User: A lone tryptophan sits on a strand of the bacterial small ribosomal subunit protein uS11. How does a 66-residue minibinder fit the surface around it?

The target is MAKKRKKKLSSPEGISHIHASANNTIVTLTNTGGDAITWSSSGSIGYKGSKKSTPYAAGIAAETAAKVAIDLGLKKVIVKVNGTGSGKDTAIRSLHAAGLEISEIHDVTPIPHNGCRPPKKPR

The starting binder is SPELMILEKKFEIFFRGKAKKQYLMLKEIQQSPEFLRMKAMPDKSAEERDFIEFIQVTYQIIKEQQ

Folding the sequences together gives this model.
Amino acid sequence: MAKKRKKKLSSPEGISHIHASANNTIVTLTNTGGDAITWSSSGSIGYKGSKKSTPYAAGIAAETAAKVAIDLGLKKVIVKVNGTGSGKDTAIRSLHAAGLEISEIHDVTPIPHNGCRPPKKPR
Amino acid sequence: SPELMILEKKFEIFFRGKAKKQYLMLKEIQQSPEFLRMKAMPDKSAEERDFIEFIQVTYQIIKEQQ
């Protein structure tokens, strides 16, 4: 999926988008201008079915994408996490373990209108 | 599959472009007859399913940055 011939980055800073759905964890790395530079997913590394959303698979996907981006010159990212899948924390840790500095973490998951925050005591 | 091979070939230059070109390419891919046929297949391979999901997720990421 990622191209062998890669464009060198003009800046060491970028954005890591982690999309953790029930079916898959997808890690996409962009520069600060929003240009996608590489990606990986639990599916692209060979996991299938319910295993695609596991923390272990998410970590491998994040590490894979991070290593490609580091080779292109990426050093520091802002992480934007979308989704409620179980792999988001592991993906974040794997980005750091691969060598990326994480400056900020933002949860950008769309908030459902019902079911998430019952207004309980004292209503 | 012949649909996936066509789409992967179109996708080879994706990471060479800037966000505006990437956005337009993702729109075009999703509207292409190859992509639509692949989505309609009842017995998609794991590779085909992963590609479809990647295209859709990446489109939303880049759209939100436009």
């Amino acid at each position: 999926m990622a191209k062998k011939r890669k464009k060198k980055l003009s800046s060491p800073e970028g954005i890591s988008h982690i999309h953790a759905s029930a079916n898959n964890t997808i890690v996409t790395l962009t520069n600060t201008g929003g240009d996608a530079i590489t990606w990986s997913s639990s599916g692209s590394i060979g996991y299938k079915g319910s295993k695609k959303s596991t923390p272990y698979a998410a970590g491998i996907a994040a590490e894979t994408a991070a290593k490609v981006a580091i080779d292109l010159g990426l050093k520091k990212v802002i992480v934007k996490v979308n989704g409620t899948g179980s792999g988001k924390d592991t993906a974040i840790r794997s980005l750091h373990a691969a060598g990326l500095e994480i400056s900020e973490i933002h949860d950008v998951t769309p908030i459902p209108h019902n079911g998430c925050r019952p207004p309980k005591k004292p209503r | 599959s012949p649909e996936l091979m066509i789409l992967e070939k179109k996708f080879e230059i994706f990471f060479r472009g800037k966000a505006k070109k990437q956005y337009l390419m993702l729109k075009e891919i999703q509207q292409s007859p190859e992509f639509l046929r692949m989505k309609a297949m009842p017995d998609k391979s794991a590779e085909e399913r992963d590609f479809i999901e990647f295209i859709q997720v990446t489109y939303q990421i880049i759209k939100e940055q436009q």

Reply: Every structure and binding effect here is computed, and none is measured. That tryptophan, target W39, meets F15 from the binder's first helix and F54 from its fourth. Binder A19 and Q22 hold the target loop containing D35 and A36, while binder D50 and E53 hydrogen-bond to target N24. Each round is compared with the working design, the best variant so far.

User: What comes of V57F with Q65N?

Reply: Predicted binding stays about the same, so neither swap is kept. On the fourth helix, valine 57 lies against target H19 and I26, whereas the larger phenylalanine meets H17 and H19, trading one neighbour for another. Binder position 65 only grazes the target in either form.

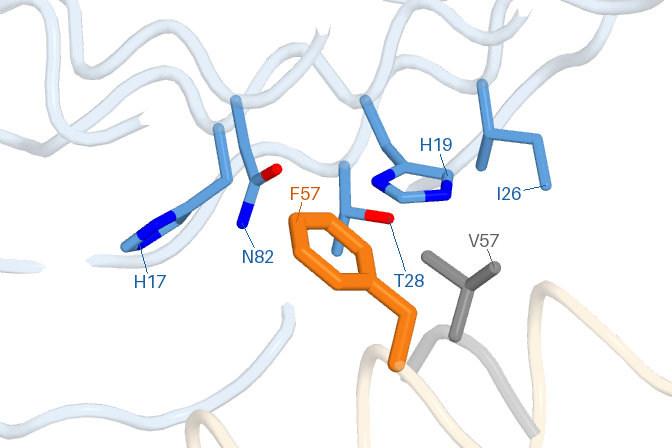
V57F near target H17, H19, I26, T28 and N82, with the old side chain gray, the new one orange and target residues blue. These views use one predicted model apiece and draw its polar contacts as dashes; some don't hold up in repeat predictions, and the text doesn't count them.

User: How about F11M and Q22V?

Reply: The pair is predicted to weaken binding greatly and is dropped. Binder F11 only brushes target W39, but Q22, on the second helix, rests against target D35 and A36 and hydrogen-bonds to the A36 backbone. Valine's side chain cannot make that bond, which may matter, though the variant has no reliable placement to inspect.

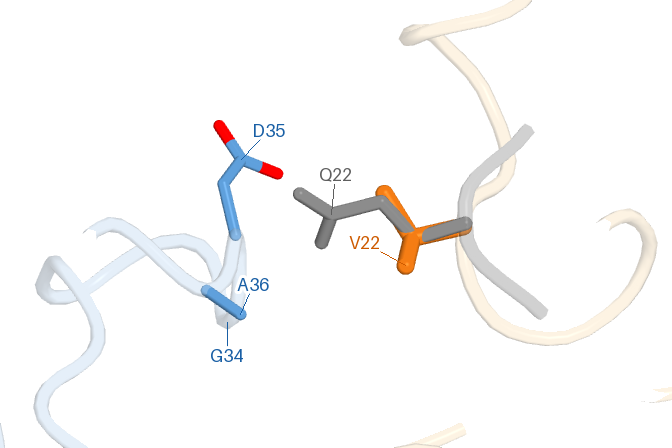
Q22V laid onto the earlier design's pose, beside target G34, D35 and A36.

User: What does E47Y do?

Reply: This variant is predicted to bind much more tightly and becomes the working design. The glutamate on the fourth helix has no steady partner, while tyrosine settles against target W39 and S44, plausibly covering the tryptophan with its ring. Nearby, binder D50 rearranges its contacts and gains a salt bridge to target K52.

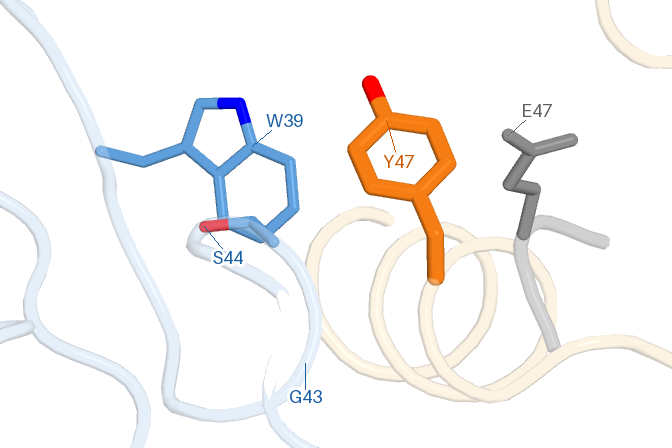
E47Y with target W39, G43 and S44.

User: And F15W together with I61H?

Reply: Binding is predicted to be far weaker, so both are discarded. Binder F15 lies along target A36 through W39, and binder I61 leans on target H17. Tryptophan may be too bulky for the first spot, or histidine too polar for the second, but the new contacts cannot be modelled with confidence.

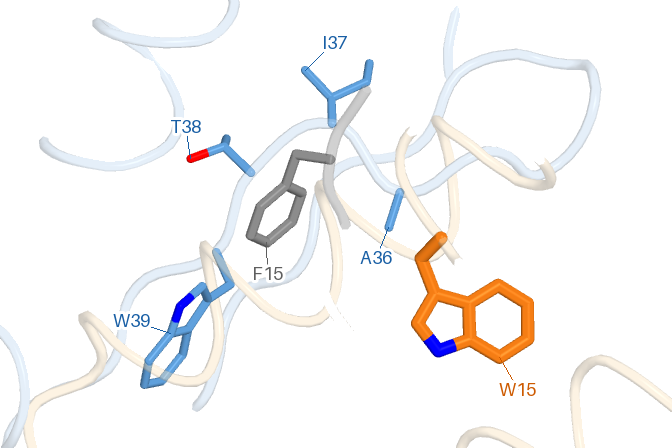
F15W laid onto the earlier design's pose, with target A36, I37, T38 and W39.

User: What happens with R16Q, Y47E and I62L?

Reply: They are predicted to weaken binding, and the working design stands. Binder positions 16 and 62 skim the target before and after. Glutamate at 47, however, gives up the tyrosine's packing against target W39 and S44, and binder D50 loses its salt bridge. Undoing the earlier swap is the likeliest cause.

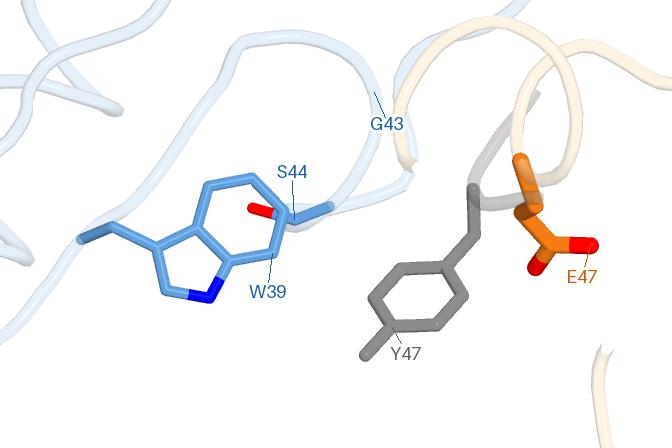
Y47E with target W39, G43 and S44.

User: Suppose R16Q comes with Q22F and T58L?

Reply: That design is predicted to bind much more weakly and is set aside. Phenylalanine at 22 loses the glutamine's hold on target D35 and A36, the binder shifts, and its F15 leaves target A36, I37 and T38. Binder positions 16 and 58 have little contact to lose. As with Q22V, the missing hydrogen bond is a reasonable suspect, though never isolated.

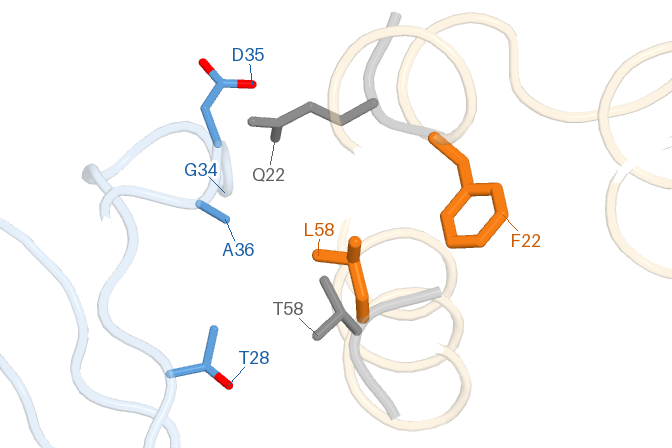
Q22F and T58L with target T28, G34, D35 and A36.

User: Where do F51M, V57L and I62H lead?

Reply: Together they are predicted to strengthen binding, and all three fourth-helix swaps carry forward. Methionine at 51 keeps the phenylalanine's contact with target W39. Leucine at 57 reaches target I26 as well as H19. Histidine at 62 hydrogen-bonds to the backbone of target G34, which isoleucine only grazes. Longer reach and a new polar bond could both help, but their shares are unknown.

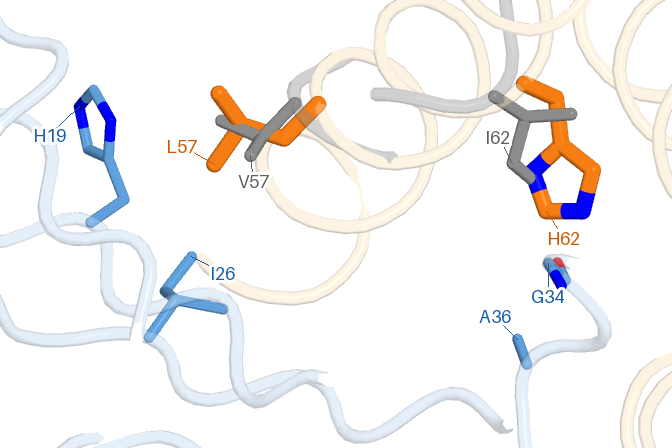
V57L and I62H with target H19, I26, G34 and A36.

User: What about R16Q alone?

Reply: It leaves predicted binding essentially unchanged, so arginine stays. At the end of the first helix, arginine brushes target K7 and glutamine brushes target K6. This suggests that the other swaps account for the losses in the earlier rounds containing R16Q.

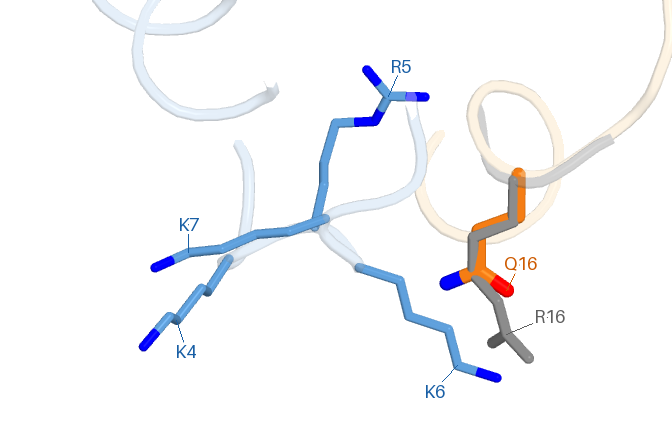
R16Q with target K4, R5, K6 and K7.

User: How do E53D and Q65N fare?

Reply: The result is predicted to bind more tightly and is the new working design. Aspartate at 53 keeps the glutamate's hydrogen bond to target N24 and its packing against I26, while binder position 65 stays peripheral. Binder D50 now nestles against target N24 and K52 and leaves W39. The shorter acid at 53 may let this polar cluster settle, although neither swap appears alone.

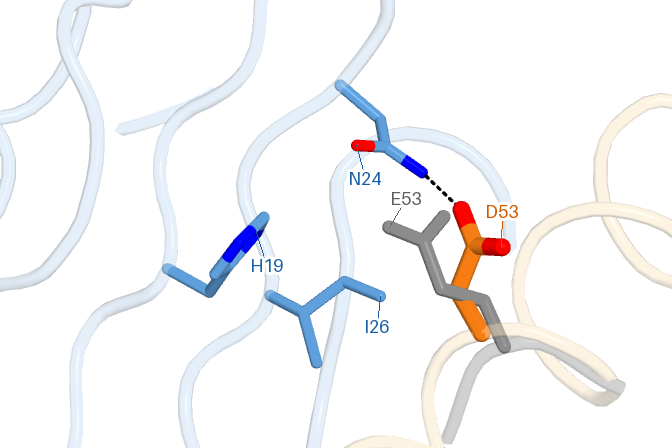
E53D with target H19, N24 and I26.

User: What follows from R49P, D53E and N65D?

Reply: This set is predicted to weaken binding and is not kept. The swapped positions keep their contacts, so those explain little. Elsewhere, binder D50 loses packing against target K52, and binder H62 loses its bond to target G34. Proline may strain the fourth helix, or the longer acid at 53 may unsettle its neighbours.

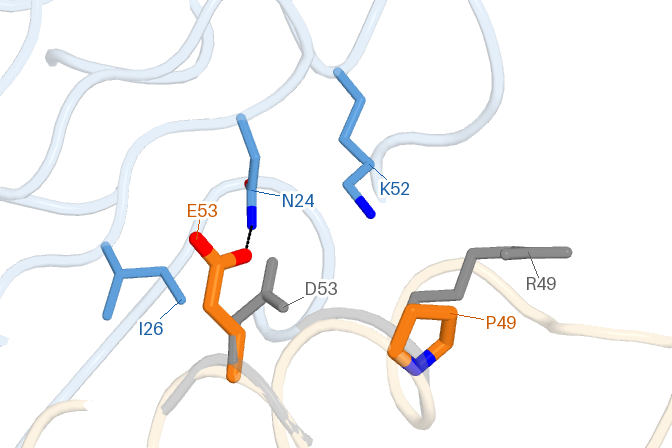
D53E and R49P with target N24, I26 and K52.

User: And A46S with D50E?

Reply: They are predicted to weaken binding sharply, so neither stays. Binder D50 hydrogen-bonds to target N24, S41 and the G43 backbone, and pairs with K52. Glutamate has the same charge, yet loses the N24 bond and the salt bridge, suggesting that length matters here. Serine at 46 also gives up the alanine's contact with target K48 and its backbone bond to K52.

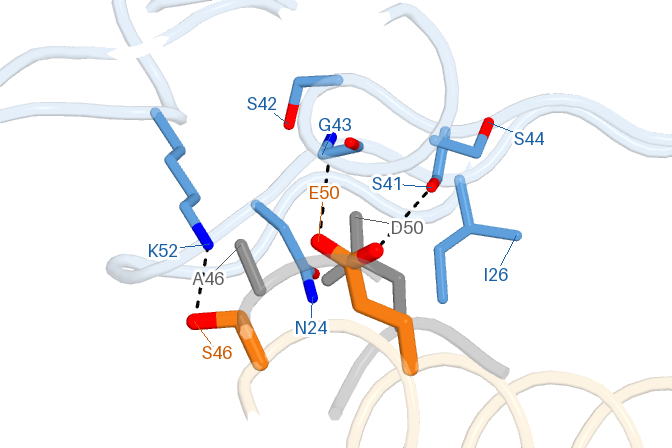
D50E and A46S with target N24, I26, S41 through S44, and K52.

User: What is the effect of D53W and I61Y?

Reply: The variant is predicted to bind far more weakly and is dropped. The binder shifts, with tryptophan at 53 meeting target H17 and T28 in place of N24 and I26. Tyrosine at 61 loses the isoleucine's contact with target H17, and binder D50 loses its salt bridge. One or both rings may be too large for the original fit.

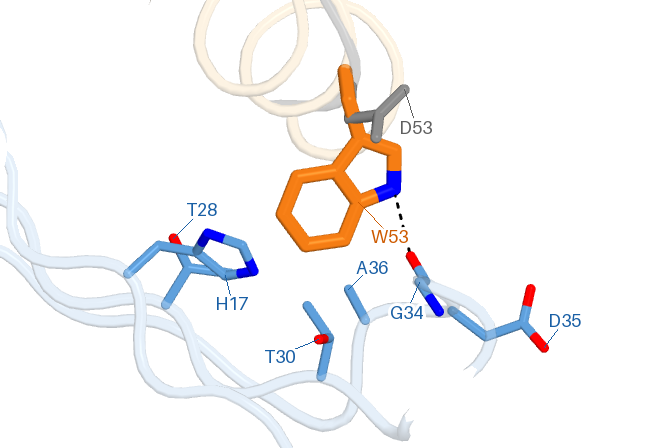
D53W with the old binder laid onto the new pose, near target H17, T28, T30, G34, D35 and A36.

User: How does A19R do alongside D50H?

Reply: Much weaker binding is predicted, and the working design is unchanged. Arginine at 19 preserves the alanine's contacts with target G34 and D35, including a backbone hydrogen bond. Histidine at 50 loses the bond to target N24 and the salt bridge to K52, and the binder moves. Removing the negative charge beside that lysine seems the likelier problem.

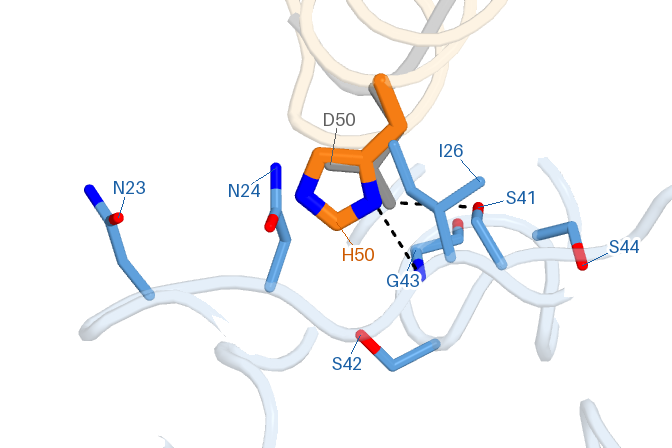
D50H with target N23, N24, I26 and S41 through S44.

User: What about R16E, F54K and N65F?

Reply: These are predicted to weaken binding greatly and are left behind. Binder E16 gains a salt bridge to target R5, and binder F65 gains packing against target G33 and G34. But lysine at 54 puts a charge against target I26 and W39, replacing an aromatic ring, and binder Y47 comes off W39. Disturbing that nonpolar cluster may outweigh the added contacts.

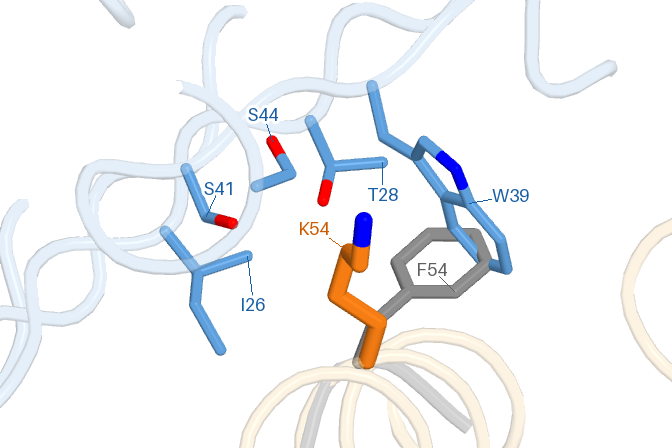
F54K with target I26, T28, W39, S41 and S44.

User: What does F15M do by itself?

Reply: The design is predicted to bind much more weakly, so phenylalanine stays. Methionine still reaches target T38 and W39, and gains a backbone hydrogen bond to target K7, but lets go of A36 and I37. Binder M51 also slips off target W39. Being hydrophobic is apparently not enough, and the broad, flat ring seems to suit this stretch.

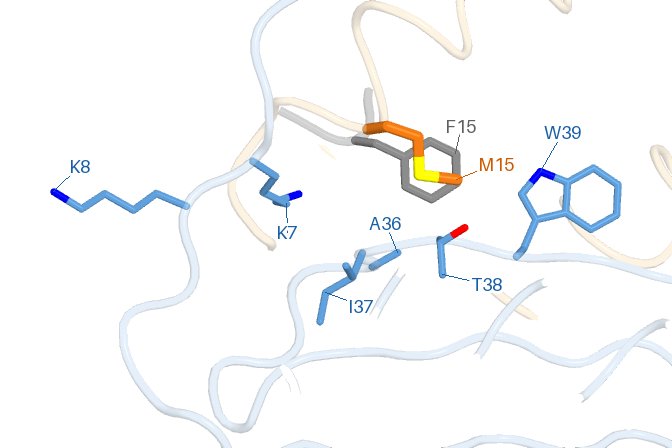
F15M with target K7, K8, A36, I37, T38 and W39.

User: And the combination of R16A, K18L and H62N?

Reply: It is predicted to weaken binding severely and is not adopted. Binder R16 has no steady partner in the working design, and K18, in a loop, just grazes target D35. Binder H62 bonds to the target G34 backbone, which a shorter asparagine might miss. With no dependable model of the variant's complex, the cause stays open.

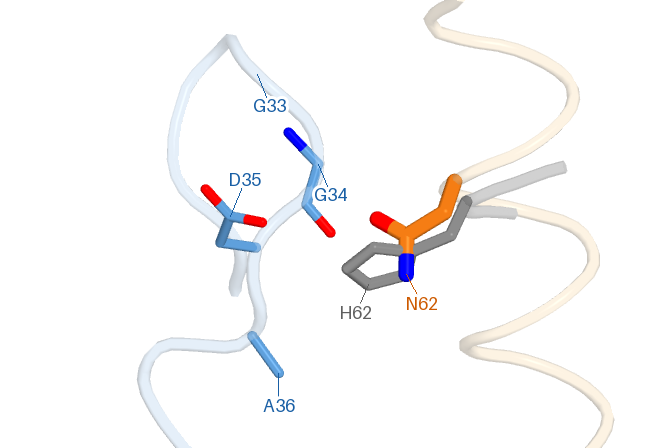
H62N with target G33, G34, D35 and A36.

User: How does Y47N turn out?

Reply: This variant is predicted to bind far more weakly, and tyrosine is retained. The ring lies against target W39 and S44, a surface that small, polar asparagine probably cannot cover. Its own contacts are uncertain because the binder cannot be placed reliably, but the outcome agrees with glutamate's poorer showing here.

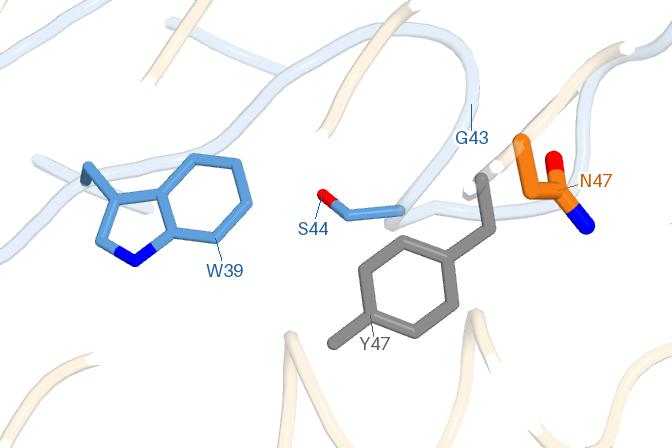
Y47N with target W39, G43 and S44.

User: What comes of K18Y, F54R and L57P?

Reply: The trio is predicted to weaken binding greatly and is discarded. Binder K18 has little contact to lose, but F54 rests on target W39 and binder L57 on target H19. Arginine brings charge to position 54, as lysine does, and proline may kink the fourth helix. No trustworthy arrangement emerges to tell these explanations apart.

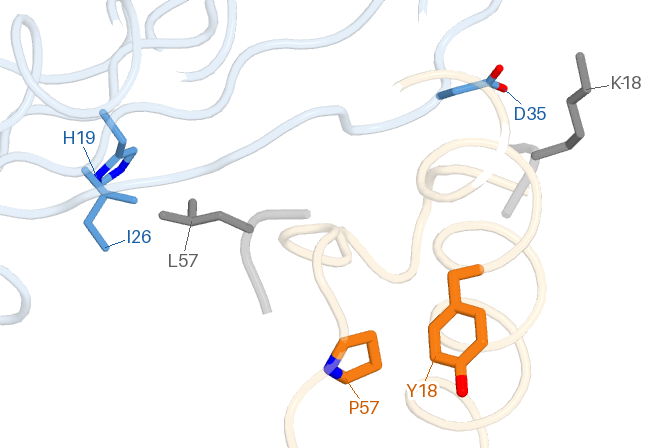
K18Y and L57P laid onto the earlier design's pose, with target H19, I26 and D35.

User: Which design comes out best overall?

Reply: The one carrying E47Y, F51M, E53D, V57L, I62H and Q65N. It is predicted to bind much more tightly than the start, with a confidently modelled interface.

Its sequence is SPELMILEKKFEIFFRGKAKKQYLMLKEIQQSPEFLRMKAMPDKSAYERDMIDFIQLTYQIHKENQ

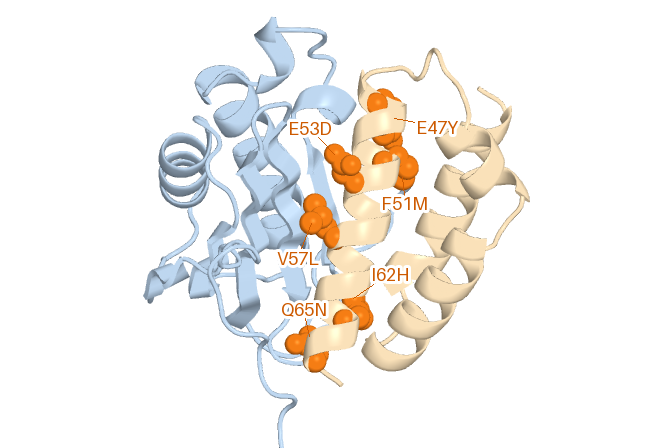
The whole final complex, with the target pale blue, the binder pale orange and side chains that differ from the start as orange spheres.

User: So what does this target want from a binder?

Reply: The predictions favor surrounding target W39 with aromatic and nonpolar side chains, here binder F15, Y47, M51 and F54. Phenylalanine at 15 and tyrosine at 47 have the firmest support, since single swaps test both.

Beside that cluster, they favor short acids: binder D50 to link target N24, S41, G43 and K52, and binder D53 to bond to target N24. The target loop from G34 to A36 suits hydrogen-bonding partners, supplied by binder Q22, H62 and the A19 backbone. Medium-sized nonpolar side chains at binder 57 and 61 cover target H19 and H17. These preferences come from combined swaps, so they are less certain.

The predictions argue against losing the rings at binder 15 and 47 and, more tentatively, against positive charge at 54, larger side chains at 50 or 53, nonpolar ones at 22 and proline in the fourth helix. Extra contacts at the rim are not expected to make up for a disrupted centre.